Minibinder design against an HTH tetR-type domain-containing protein

The target was an HTH tetR-type domain-containing protein. Its site combined several helical stretches with a largely nonpolar loop, and a 66-residue minibinder faced it with two helices.

Target sequence: MVNEHRSGPVRSTAAREAILDATSRLFHAQGYDRLTIEGIAKEAGVGKQTIYRWWPSRGALIADCLVDGRLIPVDFVVPDTGDLFADVETWLQSVFTILASAQGQALLQSLVAAAAEDAAVGAHLGGSLGVEQHLSERLRGGIRDGQLPEDAPIAQIGRAILGAIIVESLGRESHGPDGIIELTRYLFTR

Starting binder sequence: SPFDTREGQIALAFEYFVKGEATGKPGDPKEFRERMRRLMKKLMAGQALTEAEKEDLRELMREVDA

Folding the sequences together gives this model.
């Protein structure tokens, strides 16, 4: 008897892809609040049991969509021109161009709702905006180049910037990145 | 025109990514995502699109609008 439950990656990959494709399509079309396991199953052409085998909740599905780059289709790289502050400013402007748009507002509202239901979504949001990888990497480069002190609290700086981005983007009267840029200027010139 | 600035290009590409995903109109969703990601990566790195890359974006937009 073959290992039916461990069956080849092709079978698992195809079913996984169909379910995540359905999830991301419905998420973009309807938002998180209207997303249901039943609707995903119907859209993917699978039974609900197949989904529950791998994902205990719709939040888990969204988290995997987020990790796979299906919801935020950009790599928020931070430029490296040799000027740390200018590079972070360019990055902030790019992030805000997306998150302040009508589509970005809808996406972010849905992601916040999903994060309220499942901590895994919240844990991946910072990575998807480039904070955990690209900003941290650029800030470490700034330390190596003498533009930040060796003891700069990279993780805390990233979290503060992420929080400010989320708050500004969700505020009905968001004013773009200027305040965050002023904060980073203050931090980087001390 | 949104094609004249890097910021306009970012906004337009993101708008059409969302439309393409929501409608399912692109014939090959994986290829559509990969092509869009490639353009967006350049834009996020602080560079505006070349004329050839702008035409690539127009083609992606046409796939969504078709």
């Amino acid at each position: 008897m073959v290992n039916e439950h461990r069956s080849g990656p092709v079978r698992s990959t195809a079913a996984r892809e169909a379910i995540l494709d359905a999830t991301s399509r419905l998420f973009h079309a309807q938002g998180y609040d209207r997303l249901t396991i039943e609707g995903i199953a119907k859209e993917a052409g699978v039974g609900k049991q197949t989904i529950y085998r791998w994902w205990p909740s719709r939040g888990a599905l969204i988290a995997d969509c987020l990790v796979d780059g299906r919801l935020i289709p950009v790599d928020f790289v931070v430029p490296d021109t040799g000027d740390l502050f200018a590079d972070v400013e360019t990055w902030l402007q790019s992030v805000f161009t997306i998150l302040a748009s009508a589509q970005g507002q809808a996406l972010l509202q849905s992601l916040v709702a999903a994060a309220a239901e499942d901590a895994a979504v919240g844990a991946h949001l910072g990575g998807s905006l480039g904070v955990e990888q690209h900003l941290s990497e650029r800030l470490r480069g700034g330390i190596r180049d003498g533009q930040l002190p060796e003891d700069a609290p990279i993780a805390q700086i990233g979290r503060a910037i992420l929080g400010a981005i989320i708050v500004e983007s969700l505020g009905r009267e968001s004013h773009g990145p200027d305040g965050i840029i002023e904060l980073t200027r203050y931090l980087f010139t001390r | 025109s949104p094609f004249d600035t890097r910021e306009g290009q970012i906004a337009l590409a993101f708008e059409y990514f969302v439309k393409g995903e929501a409608t399912g109109k692109p014939g090959d969703p994986k290829e559509f995502r990969e092509r869009m990601r490639r353009l967006m990566k350049k834009l996020m790195a602080g560079q505006a699109l070349t004329e050839a890359e702008k035409e690539d974006l127009r083609e992606l937009m046409r796939e969504v609008d078709a």

All structures were computed, and every statement about binding is a prediction from a modeled interface, not a measurement.

The first design changed Glu7 to Asp in binder helix 1, where the glutamate grazed target Gln93 and Thr97. The replacement was predicted to be harmless, and the starting binder remained the current lead. Aspartate brushed only Thr97, suggesting that this peripheral acid could be shortened at little cost.

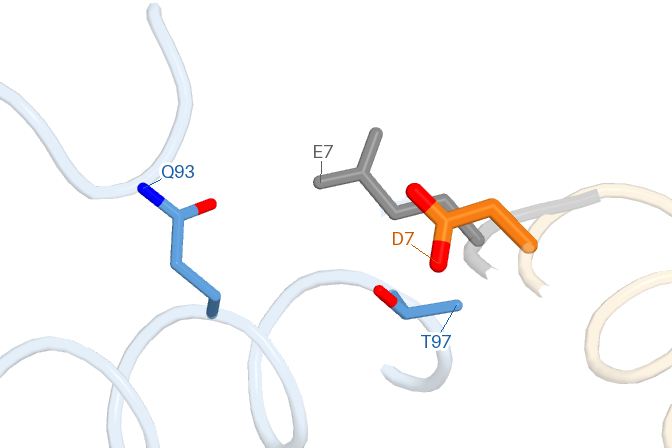
Glu7 to Asp near target Gln93 and Thr97, with the old side chain gray, the new one orange and target residues blue. The close-ups each come from a single predicted structure, whose polar contacts are dashed; a bond that most other predictions lack is treated as absent in the text.

Next door, Arg6 to Tyr replaced a binder residue that hydrogen-bonded to target Ser94. This design was predicted to bind far worse. Tyrosine hardly reached Ser94 and the binder shifted, probably because a rigid ring could not place a donor where the long, flexible arginine had.

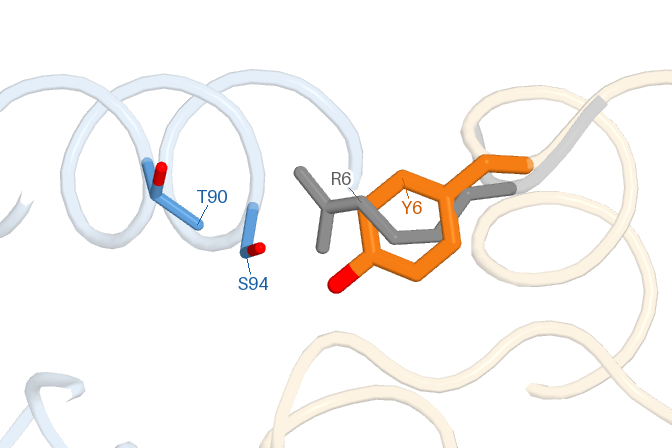
Arg6 to Tyr beside target Thr90 and Ser94.

Binder Phe14, in helix 1, lay against target Pro73, Ile98, Gln103, Gly104 and Leu107. For Phe14 to Met, the predicted effect was negative. Methionine lost Gly104 and Leu107, and binder Ile10 came away from target Ser94. A slender chain apparently filled this space less well than a broad ring.

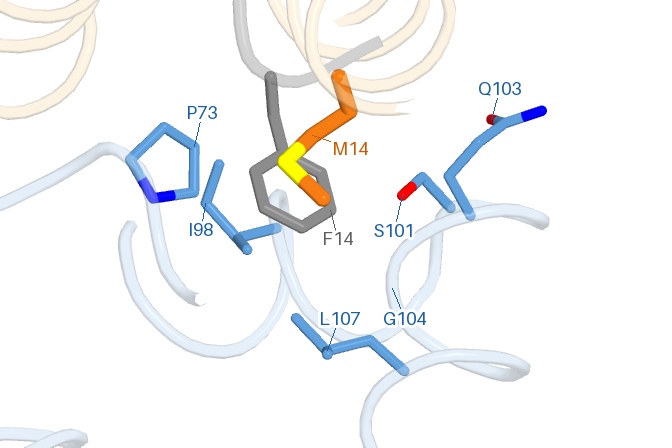
Phe14 to Met among target Pro73, Ile98, Gln103, Gly104 and Leu107.

Glu21 to Gln removed the charge from a helix 1 residue resting on target His28. Predicted binding was essentially unchanged. The similarly shaped glutamine kept that contact, which therefore seemed not to depend on charge.

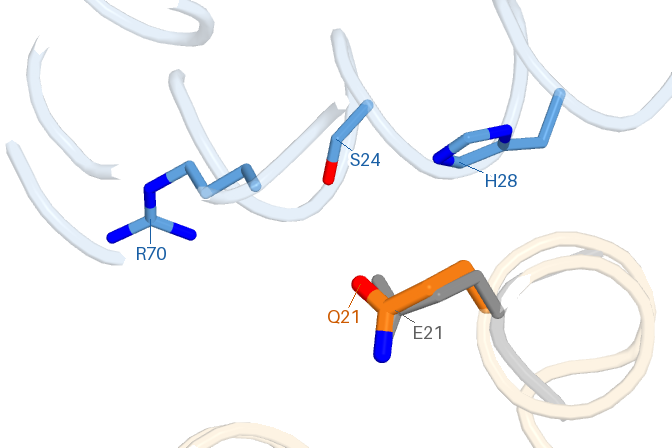
Glu21 to Gln near target Ser24, His28 and Arg70.

In binder helix 2, Met44 to Asp put an acid where methionine touched target Val74, Phe76, Ser94 and Ile98. The predicted effect was neutral. Aspartate left Ser94 and Ile98, contacted target Val74, Phe76 and Val77, and hydrogen-bonded to the backbone of Asp75, Phe76 and Val77. Those bonds may have offset the lost nonpolar packing and the like charge of nearby Asp75.

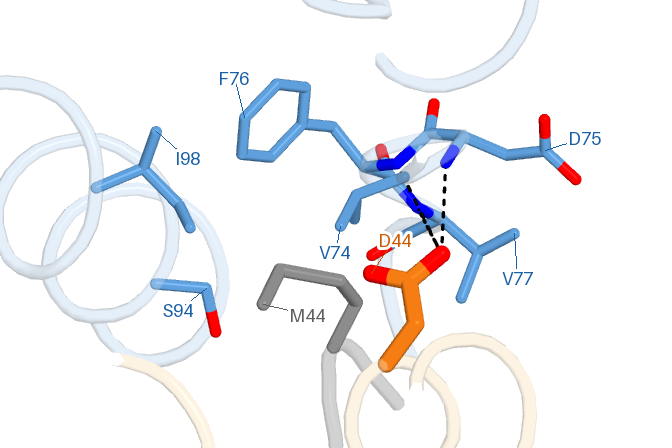
Met44 to Asp with target Val74, Asp75, Phe76, Val77, Ser94 and Ile98.

Glu21 to Lys reversed the binder's charge beside target His28. This design was expected to bind about as well as the current lead. Lysine stayed on His28 and added a hydrogen bond to target Ser24, which perhaps offered little over bonding with water.

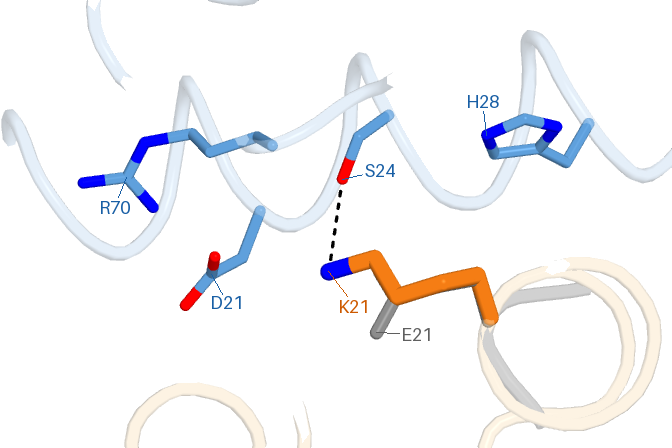
Glu21 to Lys near target Asp21, Ser24, His28 and Arg70.

Phe14 to Tyr added a hydroxyl to the binder ring seated among target Pro73, Ile98, Gln103, Gly104 and Leu107. The design was predicted to bind better and became the current lead. Tyrosine traded Leu107 for target Ile72 and hydrogen-bonded to the Gln103 backbone, while binder Phe17 gained target Ile72 and binder Met40 gained Pro73. Keeping the ring while adding a polar tip likely seated the binder more closely against the loop.

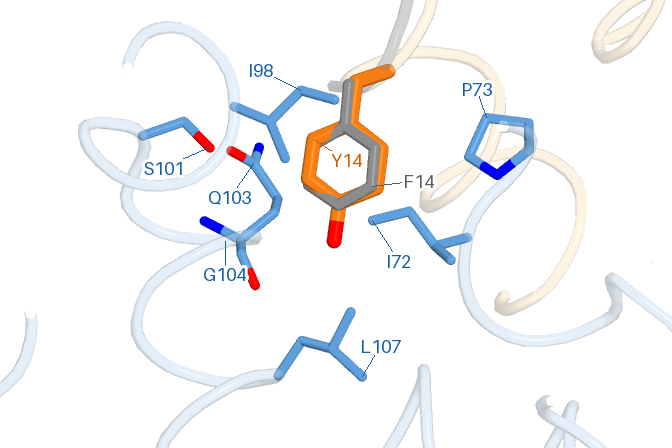
Phe14 to Tyr among target Ile72, Pro73, Ile98, Gln103, Gly104 and Leu107.

With Tyr14 carried forward, Glu7 to Met made a binder position that just brushed target Thr97 nonpolar. The predicted effect was strongly negative. The binder moved, methionine met target Arg159, and binder Tyr14 and Phe17 both lost target Ile72. The greasy side chain may have favored another placement at the expense of loop packing.

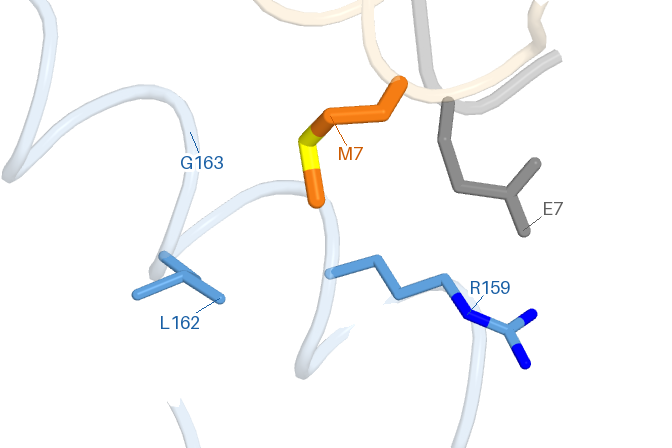
Glu7 to Met near target Arg159, Leu162 and Gly163, with the old binder laid onto the new pose.

Arg6 to Gln offered a shorter, neutral donor in place of the binder arginine bonded to target Ser94. The result was expected to be a much weaker binder. Glutamine made no lasting contact, the pose changed, and binder Tyr14 lost target Ile72 and Gly104. Polarity without arginine's reach or charge appeared insufficient.

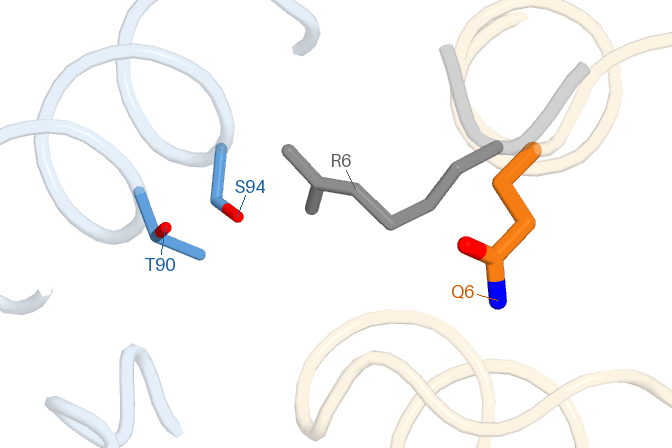
Arg6 to Gln beside target Thr90 and Ser94.

Met44 to Phe put a ring on helix 2 where, in the current lead, methionine touched target Val74, Phe76, Ser94, Val95 and Ile98. The replacement was predicted to be helpful, and the design carrying Tyr14 and Phe44 became the current lead. Phenylalanine kept all those neighbors and also reached target Trp91, probably filling the hydrophobic pocket more completely.

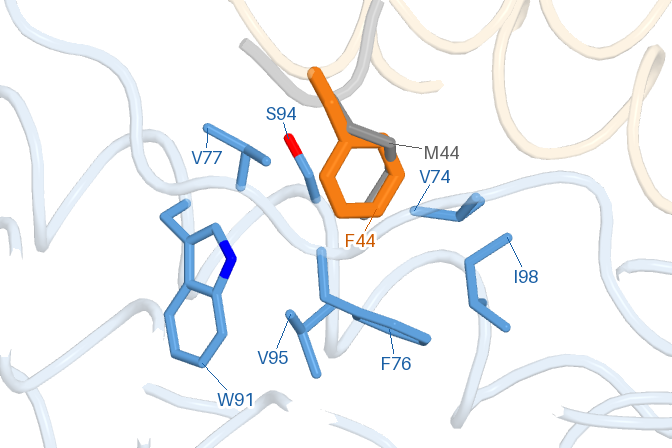
Met44 to Phe among target Val74, Phe76, Trp91, Ser94, Val95 and Ile98.

Ala22 to Gly removed a helix 1 methyl group that sat against target His28 and Ala29. The design was predicted to bind far worse, and it could not be placed reliably on the target. Lost packing and glycine's tendency to loosen helices were plausible causes, though there were no dependable contacts to check.

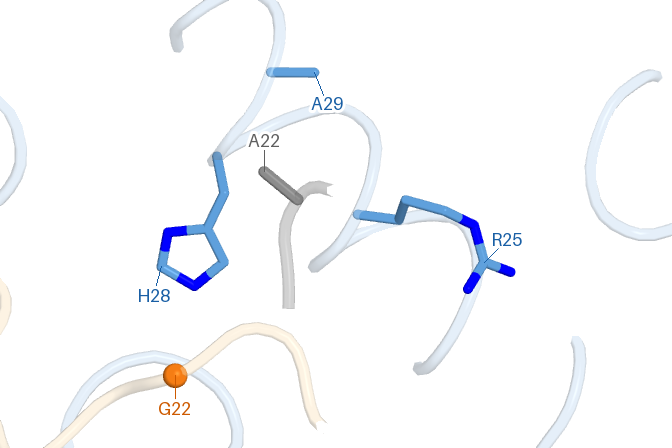
Ala22 to Gly near target Arg25, His28 and Ala29, with the variant laid onto the earlier design's pose.

Phe17 to Tyr extended a helix 1 ring lying along target loop residues Arg70, Leu71, Ile72 and Pro73. This was predicted to be harmful. Tyrosine hydrogen-bonded to the Arg70 backbone but stayed packed only against Pro73, and binder Tyr14 lost Ile72. Accommodating the hydroxyl seemingly cost more in packing than the bond returned.

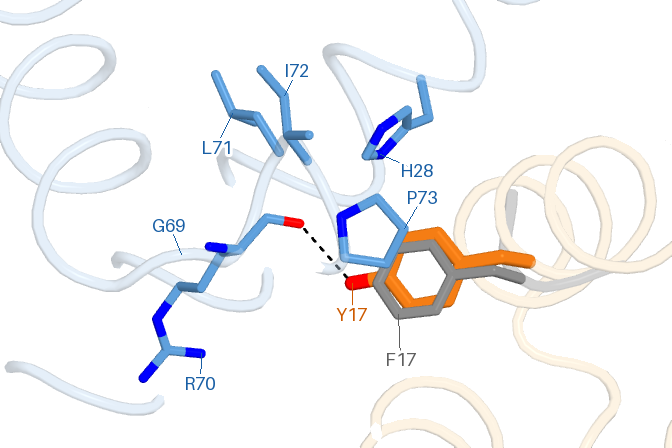
Phe17 to Tyr along target Arg70, Leu71, Ile72 and Pro73.

Phe44 to Tyr added a hydroxyl to the binder ring surrounded by target Val74, Phe76, Trp91, Ser94, Val95 and Ile98. The design was expected to be a weaker binder. Tyrosine bonded to the Ser94 backbone but lost Trp91 and Val95, and binder Tyr14 and Phe17 lost target Ile72. The polar tip probably kept the ring from settling into the pocket.

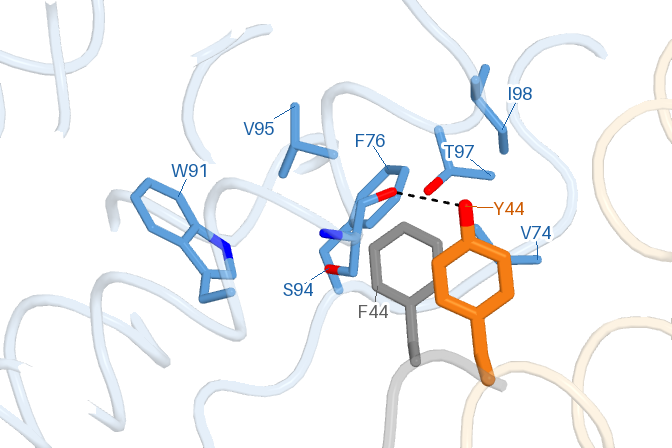
Phe44 to Tyr among target Val74, Phe76, Trp91, Ser94, Val95 and Ile98.

Glu7 to Gln neutralized the binder acid that skimmed target Gln93 and Thr97. It was predicted to be harmless, and the current lead stood. Glutamine made the same faint contacts, so a negative charge seemed unnecessary here.

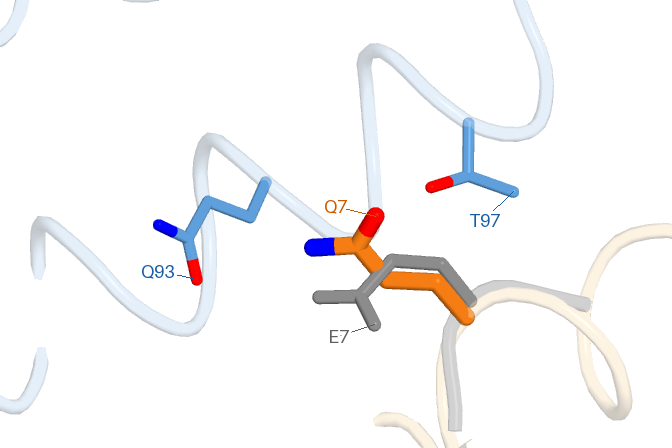
Glu7 to Gln near target Gln93 and Thr97.

Glu7 to Lys placed a positive charge at that same edge, by target Gln93 and Thr97. The predicted effect was sharply negative, and no trustworthy bound arrangement emerged. The glutamate's slight contacts did not explain so large a change.

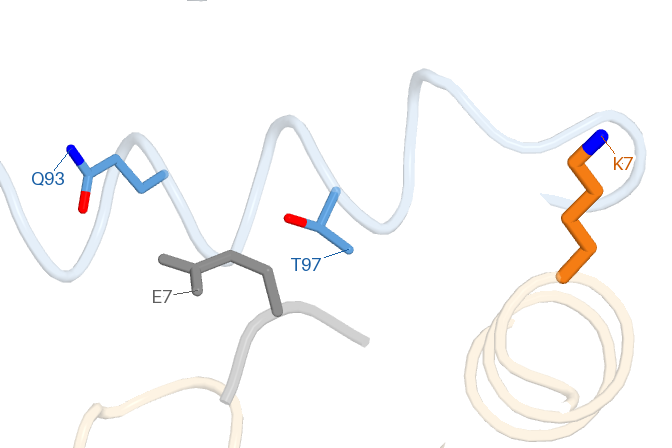
Glu7 to Lys near target Gln93 and Thr97, with the variant laid onto the earlier design's pose.

Arg6 to His replaced a binder residue that, in the current lead, hydrogen-bonded to both target Ser94 and the Thr90 backbone. This design was predicted to bind much worse. Histidine only grazed Ser94, and binder Tyr14 and Phe17 lost target Ile72. The ring was likely too short to reproduce arginine's bonds.

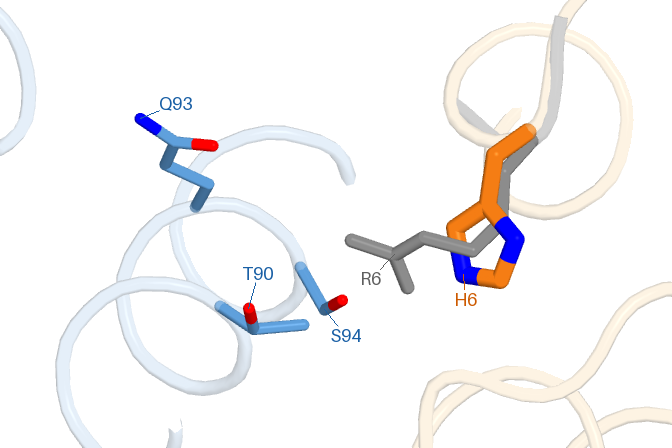
Arg6 to His beside target Thr90, Gln93 and Ser94.

The best design overall combined Phe14 to Tyr with Met44 to Phe. It was predicted to bind far better than the start, with a confidently modeled interface.

Final binder sequence: SPFDTREGQIALAYEYFVKGEATGKPGDPKEFRERMRRLMKKLFAGQALTEAEKEDLRELMREVDA

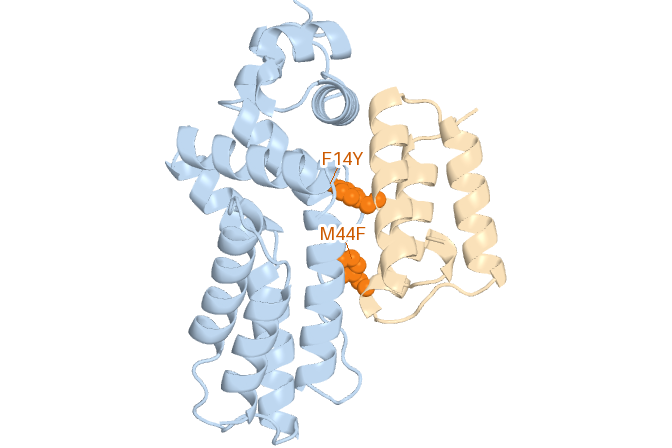
The final complex, with the target pale blue, the binder pale orange and the changed side chains, Tyr14 and Phe44, as orange spheres.

The predictions favored an aromatic core on the binder: Tyr14 between the target loop and Ile98, Gln103 and Gly104, Phe17 along the loop, and Phe44 reaching target Trp91. Binder Ile10 and Met40 added nonpolar packing and Arg33 formed a salt bridge with target Asp21, though none of these was varied. A ring hydroxyl was favored at binder position 14, although its hydrogen bond was absent from the final model, and disfavored at 17 and 44, where new bonds came with lost packing. Aspartate at 44 only matched methionine.

Around that core, the predictions favored keeping binder Arg6 for its long reach to target Thr90 and Ser94, and binder Ala22 against target His28 and Ala29. Binder position 7 accepted Glu, Asp or Gln, and position 21 tolerated either charge or none. The replacements predicted to be most harmful were Tyr, Gln or His at 6, Met or Lys at 7, and Gly at 22.